# Fitting a minibinder to a GntR family regulatory protein

This site poses a problem of mixed chemistry: oily and aromatic side chains lie among acidic and basic ones, on a surface built from both helices and loops. A binder has to accommodate groups that avoid water right beside groups that are costly to take out of it. The target is a GntR family regulatory protein from Kibdelosporangium aridum, possibly a single domain of it, and the binder is a helical miniprotein of 89 residues.

Target sequence: MVLPRALYERVADDLAARITFGDIPPGTWLPGERDLAREYAVSPQTVHKAVGLLFEWRLVRTVRTKGALVLSLHE

Starting binder sequence: MSEEQRRAKEELARILAKYLKDSKEFEGMSEEEIARKLEEIMSFMIEHQGFNVEAFLRLSKLNPEVGAEIFFKRLEKAERAMREYEASQ

Predicted starting complex, target first:
């Protein structure tokens, strides 16, 4: 293990890859946190923390009642 | 591609080459040869796949080992896509 990371950090890393490589395009929404929890087989709390990292890395903007919007290349 | 994207690509390639030089994928290649190969693949991803090189550079500066691991996991698929695109031209 070269990189000791918590579970939520690993989820955030994978989502960051999907965003930065264009699998989840700018201007689209992340899957809902419940759907992501199911996809990654983790708790909703873990996903919530992971999305928090994406916000801190400025990969998403959170929008109340709608979720997390993937930011464009110029924002 | 923009000048900002080009500069980010060049810097990112140098960072990633340092962390990838010990992998079997790049056996026998110098850091500079690795960086040039990564730049070629990144140019394709920027122009054709929506790769956000500036955001990825920011991530890689914060944690280069994570950046290298993420990039390496995507490398084979990206290179295959590039070769298929080139064959269609």
């Amino acid at each position: 293990m070269v990189l000791p990371r918590a579970l939520y950090e690993r989820v955030a890393d994978d989502l960051a890859a999907r965003i930065t490589f264009g699998d989840i395009p700018p201007g689209t929404w992340l899957p809902g946190e419940r759907d992501l929890a199911r996809e990654y087989a983790v708790s909703p709390q873990t996903v919530h923390k992971a999305v928090g990292l994406l916000f801190e890395w400025r990969l998403v903007r959170t929008v109340r009642t709608k979720g997390a919007l993937v930011l464009s290349l110029h924002e | 591609m923009s000048e900002e994207q080009r500069r980010a690509k060049e810097e990112l390639a140098r960072i990633l080459a340092k962390y990838l030089k010990d992998s079997k994928e790049f056996e026998g290649m110098s850091e500079e040869e690795i960086a040039r190969k990564l730049e070629e693949i990144m140019s394709f991803m920027i122009e054709h796949q929506g790769f956000n090189v500036e955001a990825f550079l920011r991530l890689s500066k914060l944690n280069p080992e994570v950046g290298a691991e993420i990039f390496f996991k995507r490398l084979e698929k990206a290179e295959r896509a590039m070769r298929e695109y080139e064959a269609s031209q």

All structures and effects on binding described here are computed, not measured, and may be mistaken.

In the starting design, binder residues Met45, Phe51, Phe56, Phe71 and Arg74 gather around target Phe21. Binder Asn52 forms a backbone-to-backbone hydrogen bond with target Thr20, and binder Leu59 rests against target Trp57. Each variant is made from the best design so far and compared with it, and every change is in the binder.

## The edge at target Leu73

The first variant changes glutamate 54 to phenylalanine, in the third helix, and ranks higher. The glutamate only grazes target Leu73, whereas the ring lies against it, plausibly because a nonpolar face suits leucine better than a carboxylate does. Elsewhere, binder Leu20 and Phe72 gain contact with target Met1, binder Val66 trades target Arg5 for Trp57, and binder Asn52 loses target Leu73. Phe54 is carried forward.

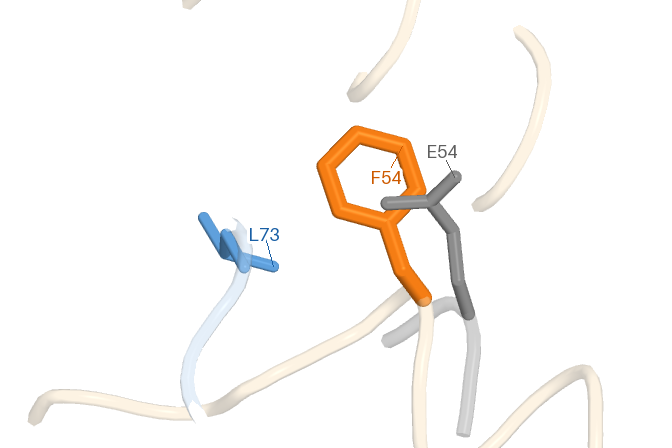
Glutamate 54 to phenylalanine beside target Leu73, with the old side chain in gray, the new one in orange and the target in blue. Each close-up shows one of several predicted models, with close polar atoms joined by dashes; the text follows the consensus of the predictions, so the two can differ.

## Around the target helix bearing Ala17 and Phe21

Changing isoleucine 70 to glycine, in the fourth helix, is predicted to impair binding severely. The isoleucine covers target Asp13 and Ala17, while glycine manages only a faint contact with target Phe21. Binder Leu20 and Phe72 also part from target Met1. Removing the branched side chain probably leaves a gap, and glycine's flexibility may weaken the helix.

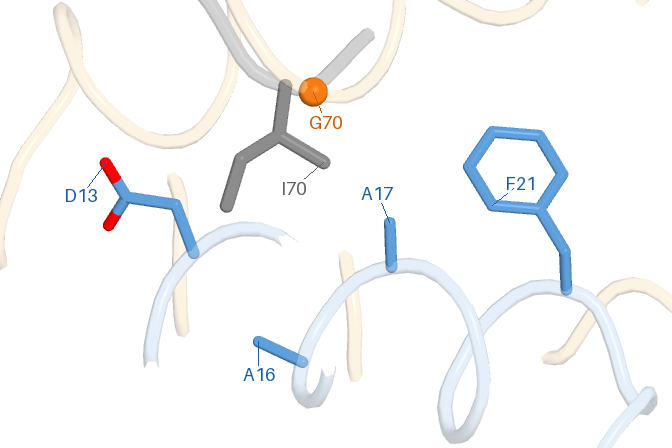
Isoleucine 70 to glycine, with target Asp13, Ala16, Ala17 and Phe21.

The next variant pairs methionine 45 to glutamine, in the second helix, with arginine 74 to leucine, in the fourth, and ranks far lower. Methionine lies against target Phe21, but the polar glutamine finds no lasting partner. Leucine keeps the arginine's contact with Phe21 while giving up target Ala17 and a salt bridge to target Asp23. Binder Phe51 and Phe56 lose Phe21 too, suggesting a disturbed cluster, though neither change can be blamed individually.

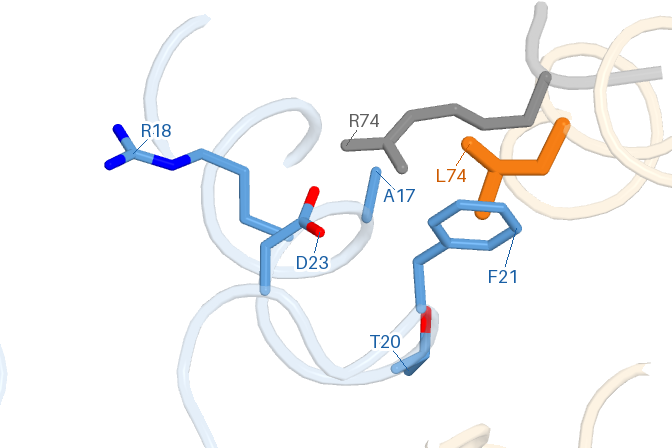
Arginine 74 to leucine, with target Ala17, Arg18, Thr20, Phe21 and Asp23.

On its own, arginine 74 to glycine is predicted to be very harmful. The salt bridge to target Asp23 and the contact with Ala17 disappear, and target Phe21 is scarcely reached. Arginine offers both a hydrocarbon stem and a charged tip, so this variant cannot tell which matters more.

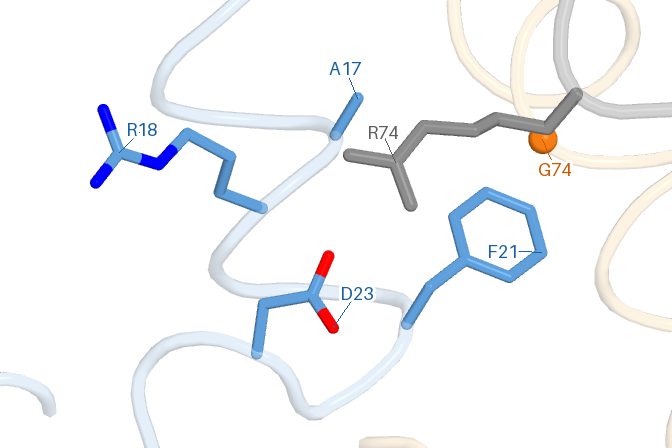
Arginine 74 to glycine, with target Ala17, Arg18, Phe21 and Asp23.

Together, alanine 55 to asparagine, in the third helix, and asparagine 63 to aspartate, in the following loop, are predicted to diminish binding. Alanine brushes target Thr20 and Leu59, and its replacement presses against that leucine. Position 63 stays at the fringe of target Trp57. A polar amide beside an oily side chain may be unfavorable, as may the added charge, but the contacts do not settle the cause.

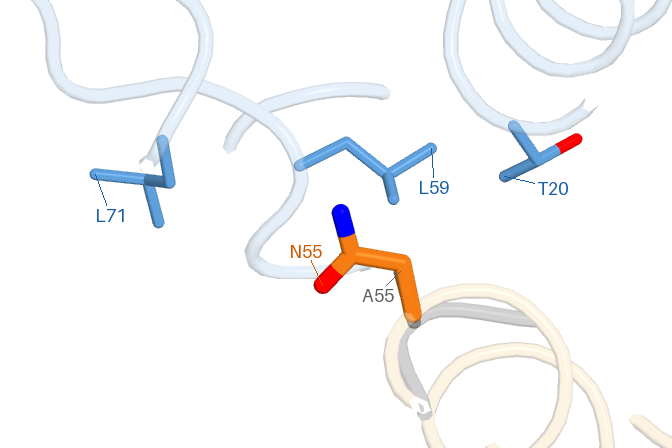
Alanine 55 to asparagine, with target Thr20, Leu59 and Leu71.

A variant combining leucine 62 to tyrosine, isoleucine 70 to tyrosine and phenylalanine 72 to valine ranks much lower. Position 62, in the third helix, still meets target Trp57. In the fourth, Tyr70 keeps target Asp13 but loses Ala17, and Val72 falls short of target Met1. Binder Arg74 also loses Ala17, and binder Val66 loses Trp57. Bulky rings may hold the surfaces apart, although the shortened side chain at 72 could contribute as well.

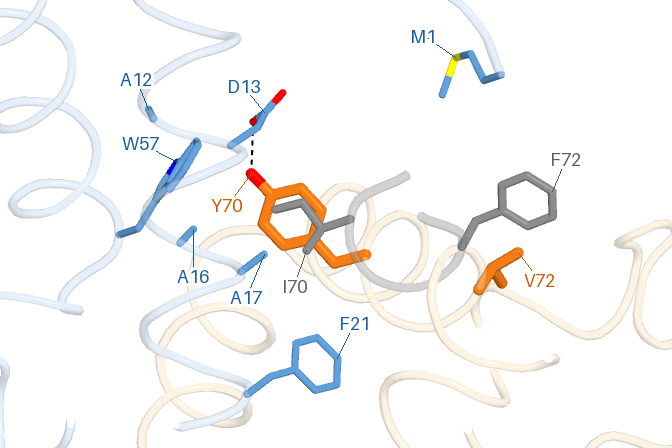
Isoleucine 70 to tyrosine and phenylalanine 72 to valine, with target residues including Met1, Asp13, Ala17 and Trp57.

Changing methionine 45 to leucine along with arginine 74 to lysine is predicted to improve binding. The contacts do not explain the gain: Leu45 touches target Phe21 more lightly than methionine does, and Lys74 keeps Phe21 without the Ala17 contact or the Asp23 salt bridge. That bridge therefore appears dispensable. Unlike the earlier glutamine and leucine pair, these changes keep position 45 nonpolar and position 74 long and positive. Both join the best design so far.

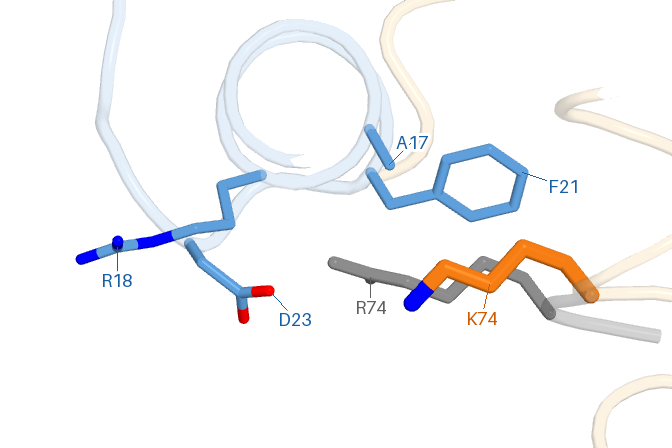
Arginine 74 to lysine, with target Ala17, Arg18, Phe21 and Asp23.

## In and near the binder loop facing target Thr20

Glutamine 49 to arginine, in the second helix, leaves the ranking about the same. Both side chains skim target Phe21, and arginine also comes near Gly22. Such a peripheral position probably leaves either polar group largely in water. The change is not kept.

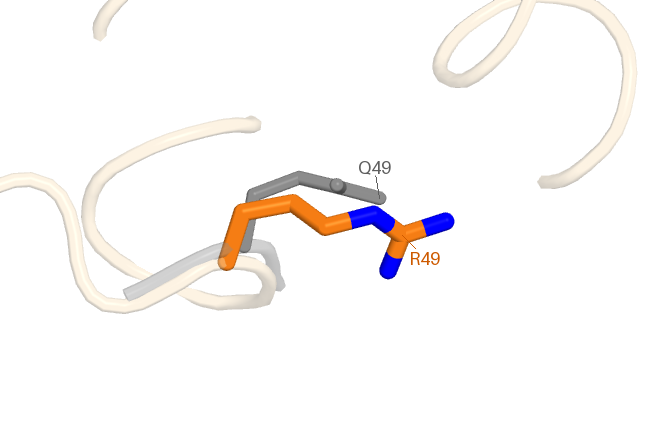
Glutamine 49 to arginine, with no target residue near enough to be drawn.

In the loop itself, asparagine 52 to aspartate is predicted to be harmless, with no clear benefit. In the best design so far, Asn52 touches target Thr20 and Leu73. Aspartate loses Leu73, which binder Arg58 picks up, but retains the Thr20 contact and hydrogen bond. That bond joins backbone atoms, which likely explains why it tolerates a different side chain. Asn52 stays.

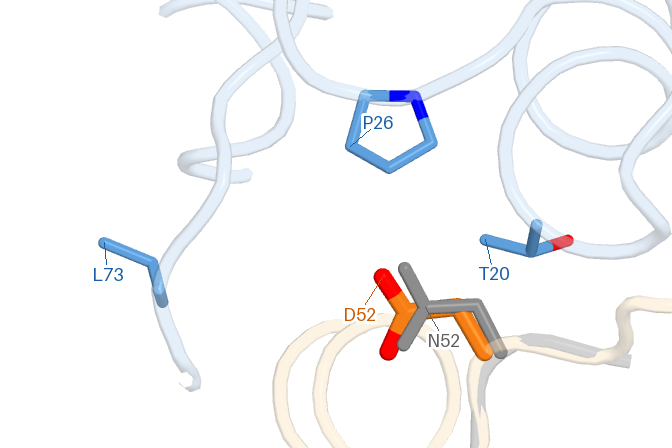
Asparagine 52 to aspartate, with target Thr20, Pro26 and Leu73.

## The side chains facing target Phe21 and Leu73

Phenylalanine 54 to valine, glutamate 69 to aspartate and lysine 74 to glycine, made together, are predicted to diminish binding greatly. Val54 hardly reaches target Leu73, and Gly74 hardly reaches target Phe21. Position 69, in the fourth helix, exchanges glancing contacts with target Met1 and Leu3 for a place near the like-charged target Asp13. Each change could cost something, and the glycine echoes the earlier loss at 74.

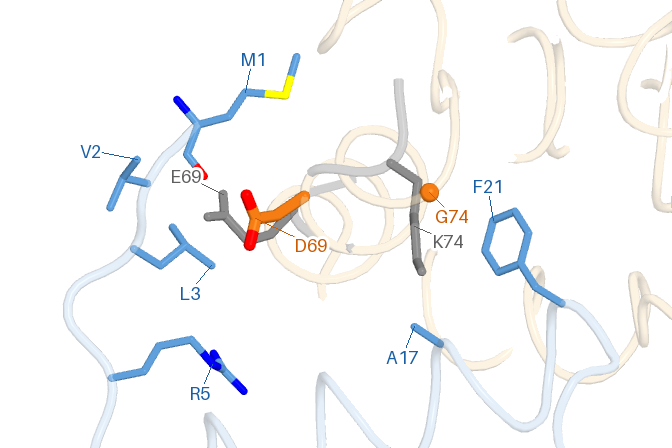
Glutamate 69 to aspartate and lysine 74 to glycine, with target residues including Met1, Leu3, Ala17 and Phe21.

With phenylalanine 71 to histidine, also in the fourth helix, the design ranks far lower. Histidine keeps the contact with target Phe21, adds Ala17 and Thr20, and even forms a hydrogen bond to Thr20. Meanwhile, binder Phe56 loses Phe21. A likely reading is that taking a polar ring out of water costs more than the new bond repays, so extra contacts need not make a better design.

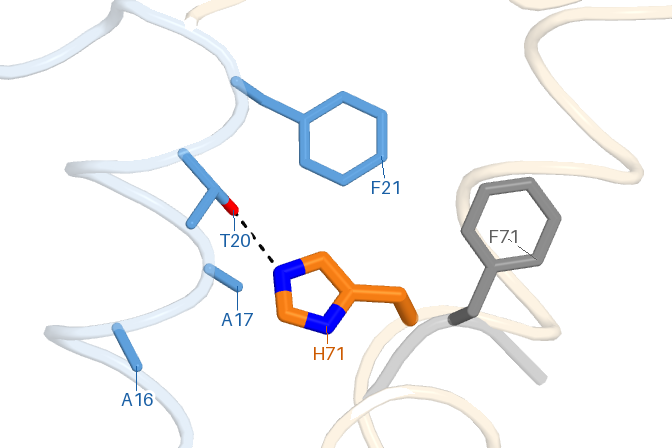
Phenylalanine 71 to histidine, with target Ala16, Ala17, Thr20 and Phe21.

Combining phenylalanine 51 to histidine, in the loop, with phenylalanine 54 to asparagine is predicted to impair binding sharply. Position 51 still meets target Phe21 and position 54 still meets target Leu73, so lost contacts are not the explanation. Both changes set a polar group against a nonpolar partner, a plausible penalty that cannot be divided between them here.

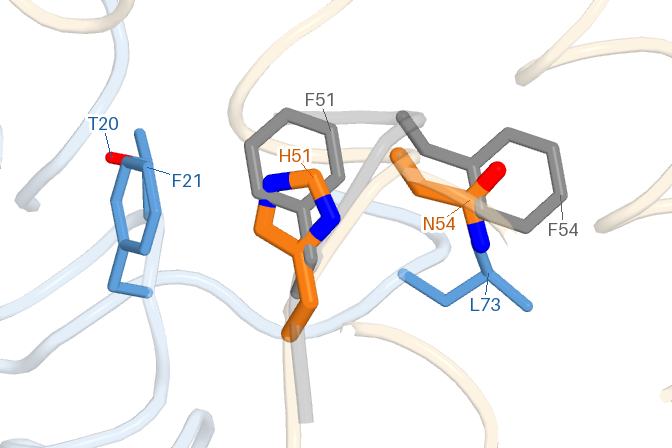
Phenylalanine 51 to histidine and phenylalanine 54 to asparagine, with target Thr20, Phe21 and Leu73.

The single change of lysine 74 to tyrosine ranks much lower. Tyrosine preserves the contact with target Phe21, reaches Ala17 and forms a hydrogen bond to target Asp14, none of which accounts for the drop. It does lack a positive charge, as do leucine and glycine. A flexible, positive side chain may suit this spot, with target Asp14 and Asp23 in the neighborhood, even without a direct salt bridge.

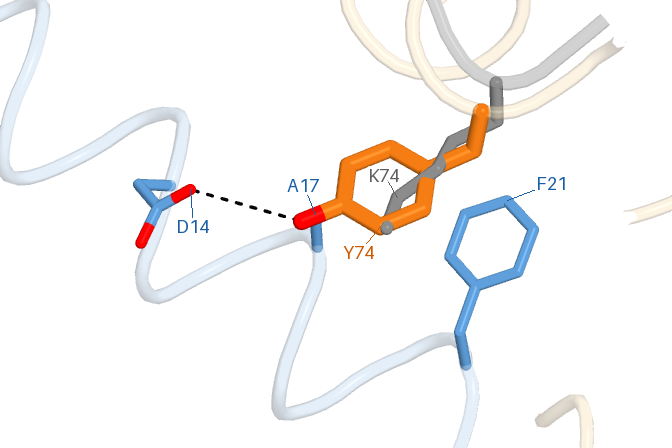
Lysine 74 to tyrosine, with target Asp14, Ala17 and Phe21.

Asparagine 52 to aspartate with phenylalanine 54 to glutamate is predicted to be harmful. Asp52 again keeps target Thr20 and lets go of Leu73, while Glu54 remains against Leu73. Because the aspartate alone makes little difference, the glutamate is the likelier cause. This agrees with the first variant in favoring a ring over an acid beside that leucine.

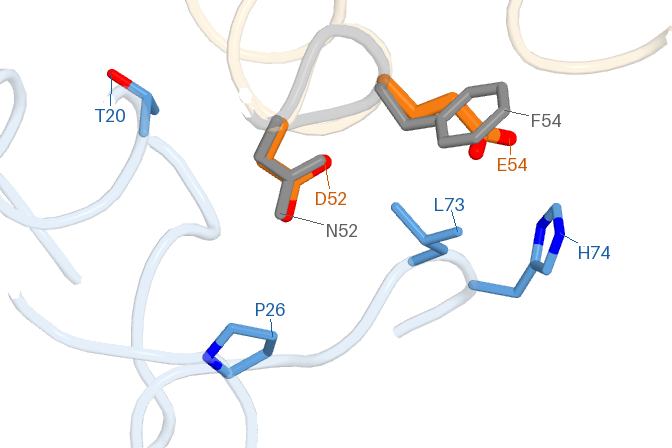
Asparagine 52 to aspartate and phenylalanine 54 to glutamate, with target Thr20, Pro26, Leu73 and His74.

## Target Thr20 and the target's amino terminus

A variant carrying asparagine 52 to aspartate, phenylalanine 56 to alanine and glutamate 69 to serine is predicted to boost binding greatly. Asp52 retains the backbone bond to target Thr20 while losing Leu73. Ala56, in the third helix, keeps Thr20 but gives up target Phe21, and binder Phe51 now reaches Thr20 too. Ser69, like the glutamate, only skirts target Met1 and Leu3.

The small alanine may relieve crowding among the rings, and serine removes a negative charge from the vicinity of target Asp13. Asp52 alone has little effect, but no variant isolates either of the other changes. All three are carried forward.

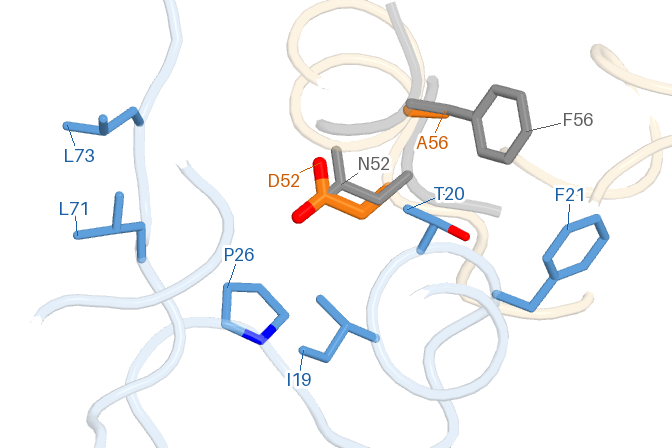
Asparagine 52 to aspartate and phenylalanine 56 to alanine, with target residues including Ile19, Thr20, Phe21 and Leu73.

Changing tyrosine 19 to asparagine, in the first helix, and aspartate 52 back to asparagine makes no appreciable difference to the ranking. Either residue at 19 has only marginal contact with target Met1, and either at 52 touches target Thr20 and makes the backbone bond. Neither change is kept.

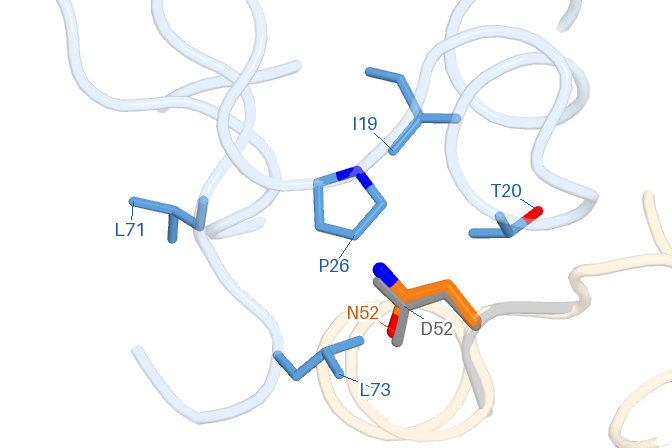
Aspartate 52 to asparagine, with target Ile19, Thr20, Pro26, Leu71 and Leu73.

## The interface as a whole

The best design overall differs from the start by Leu45, Asp52, Phe54, Ala56, Ser69 and Lys74. It ranks far higher than the starting design, and its interface is predicted with confidence.

Final binder sequence: MSEEQRRAKEELARILAKYLKDSKEFEGMSEEEIARKLEEIMSFLIEHQGFDVFAALRLSKLNPEVGASIFFKKLEKAERAMREYEASQ

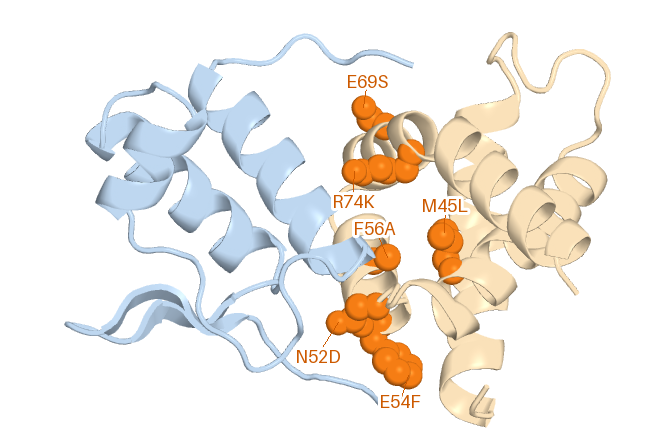
The final complex, with the target in pale blue, the binder in pale orange and the side chains that differ from the start as orange spheres.

The predictions favor a nonpolar enclosure for target Phe21, formed in the final model by binder Leu45, Phe51 and Phe71 and joined by a long, positive side chain at 74. They also favor binder Ile70 across target Asp13, Ala16 and Ala17, and binder Phe54 against target Leu73 and His74. Either asparagine or aspartate at 52 supports the backbone bond to target Thr20, and small residues at 56 and 69 are favored in combination. Binder Leu59, Leu62 and Val66 cover target Trp57, although none is tested alone.

The changes to avoid, by the same predictions, are glycine at binder position 70, uncharged replacements at 74, histidine at 71 and an acid at 54. Polar residues at 45, 51, 54 and 55, and tyrosine at 70, are also suspect, on the weaker evidence of combined changes. In these models, matching the target's oily patches with nonpolar side chains of suitable size appears to matter more than adding hydrogen bonds.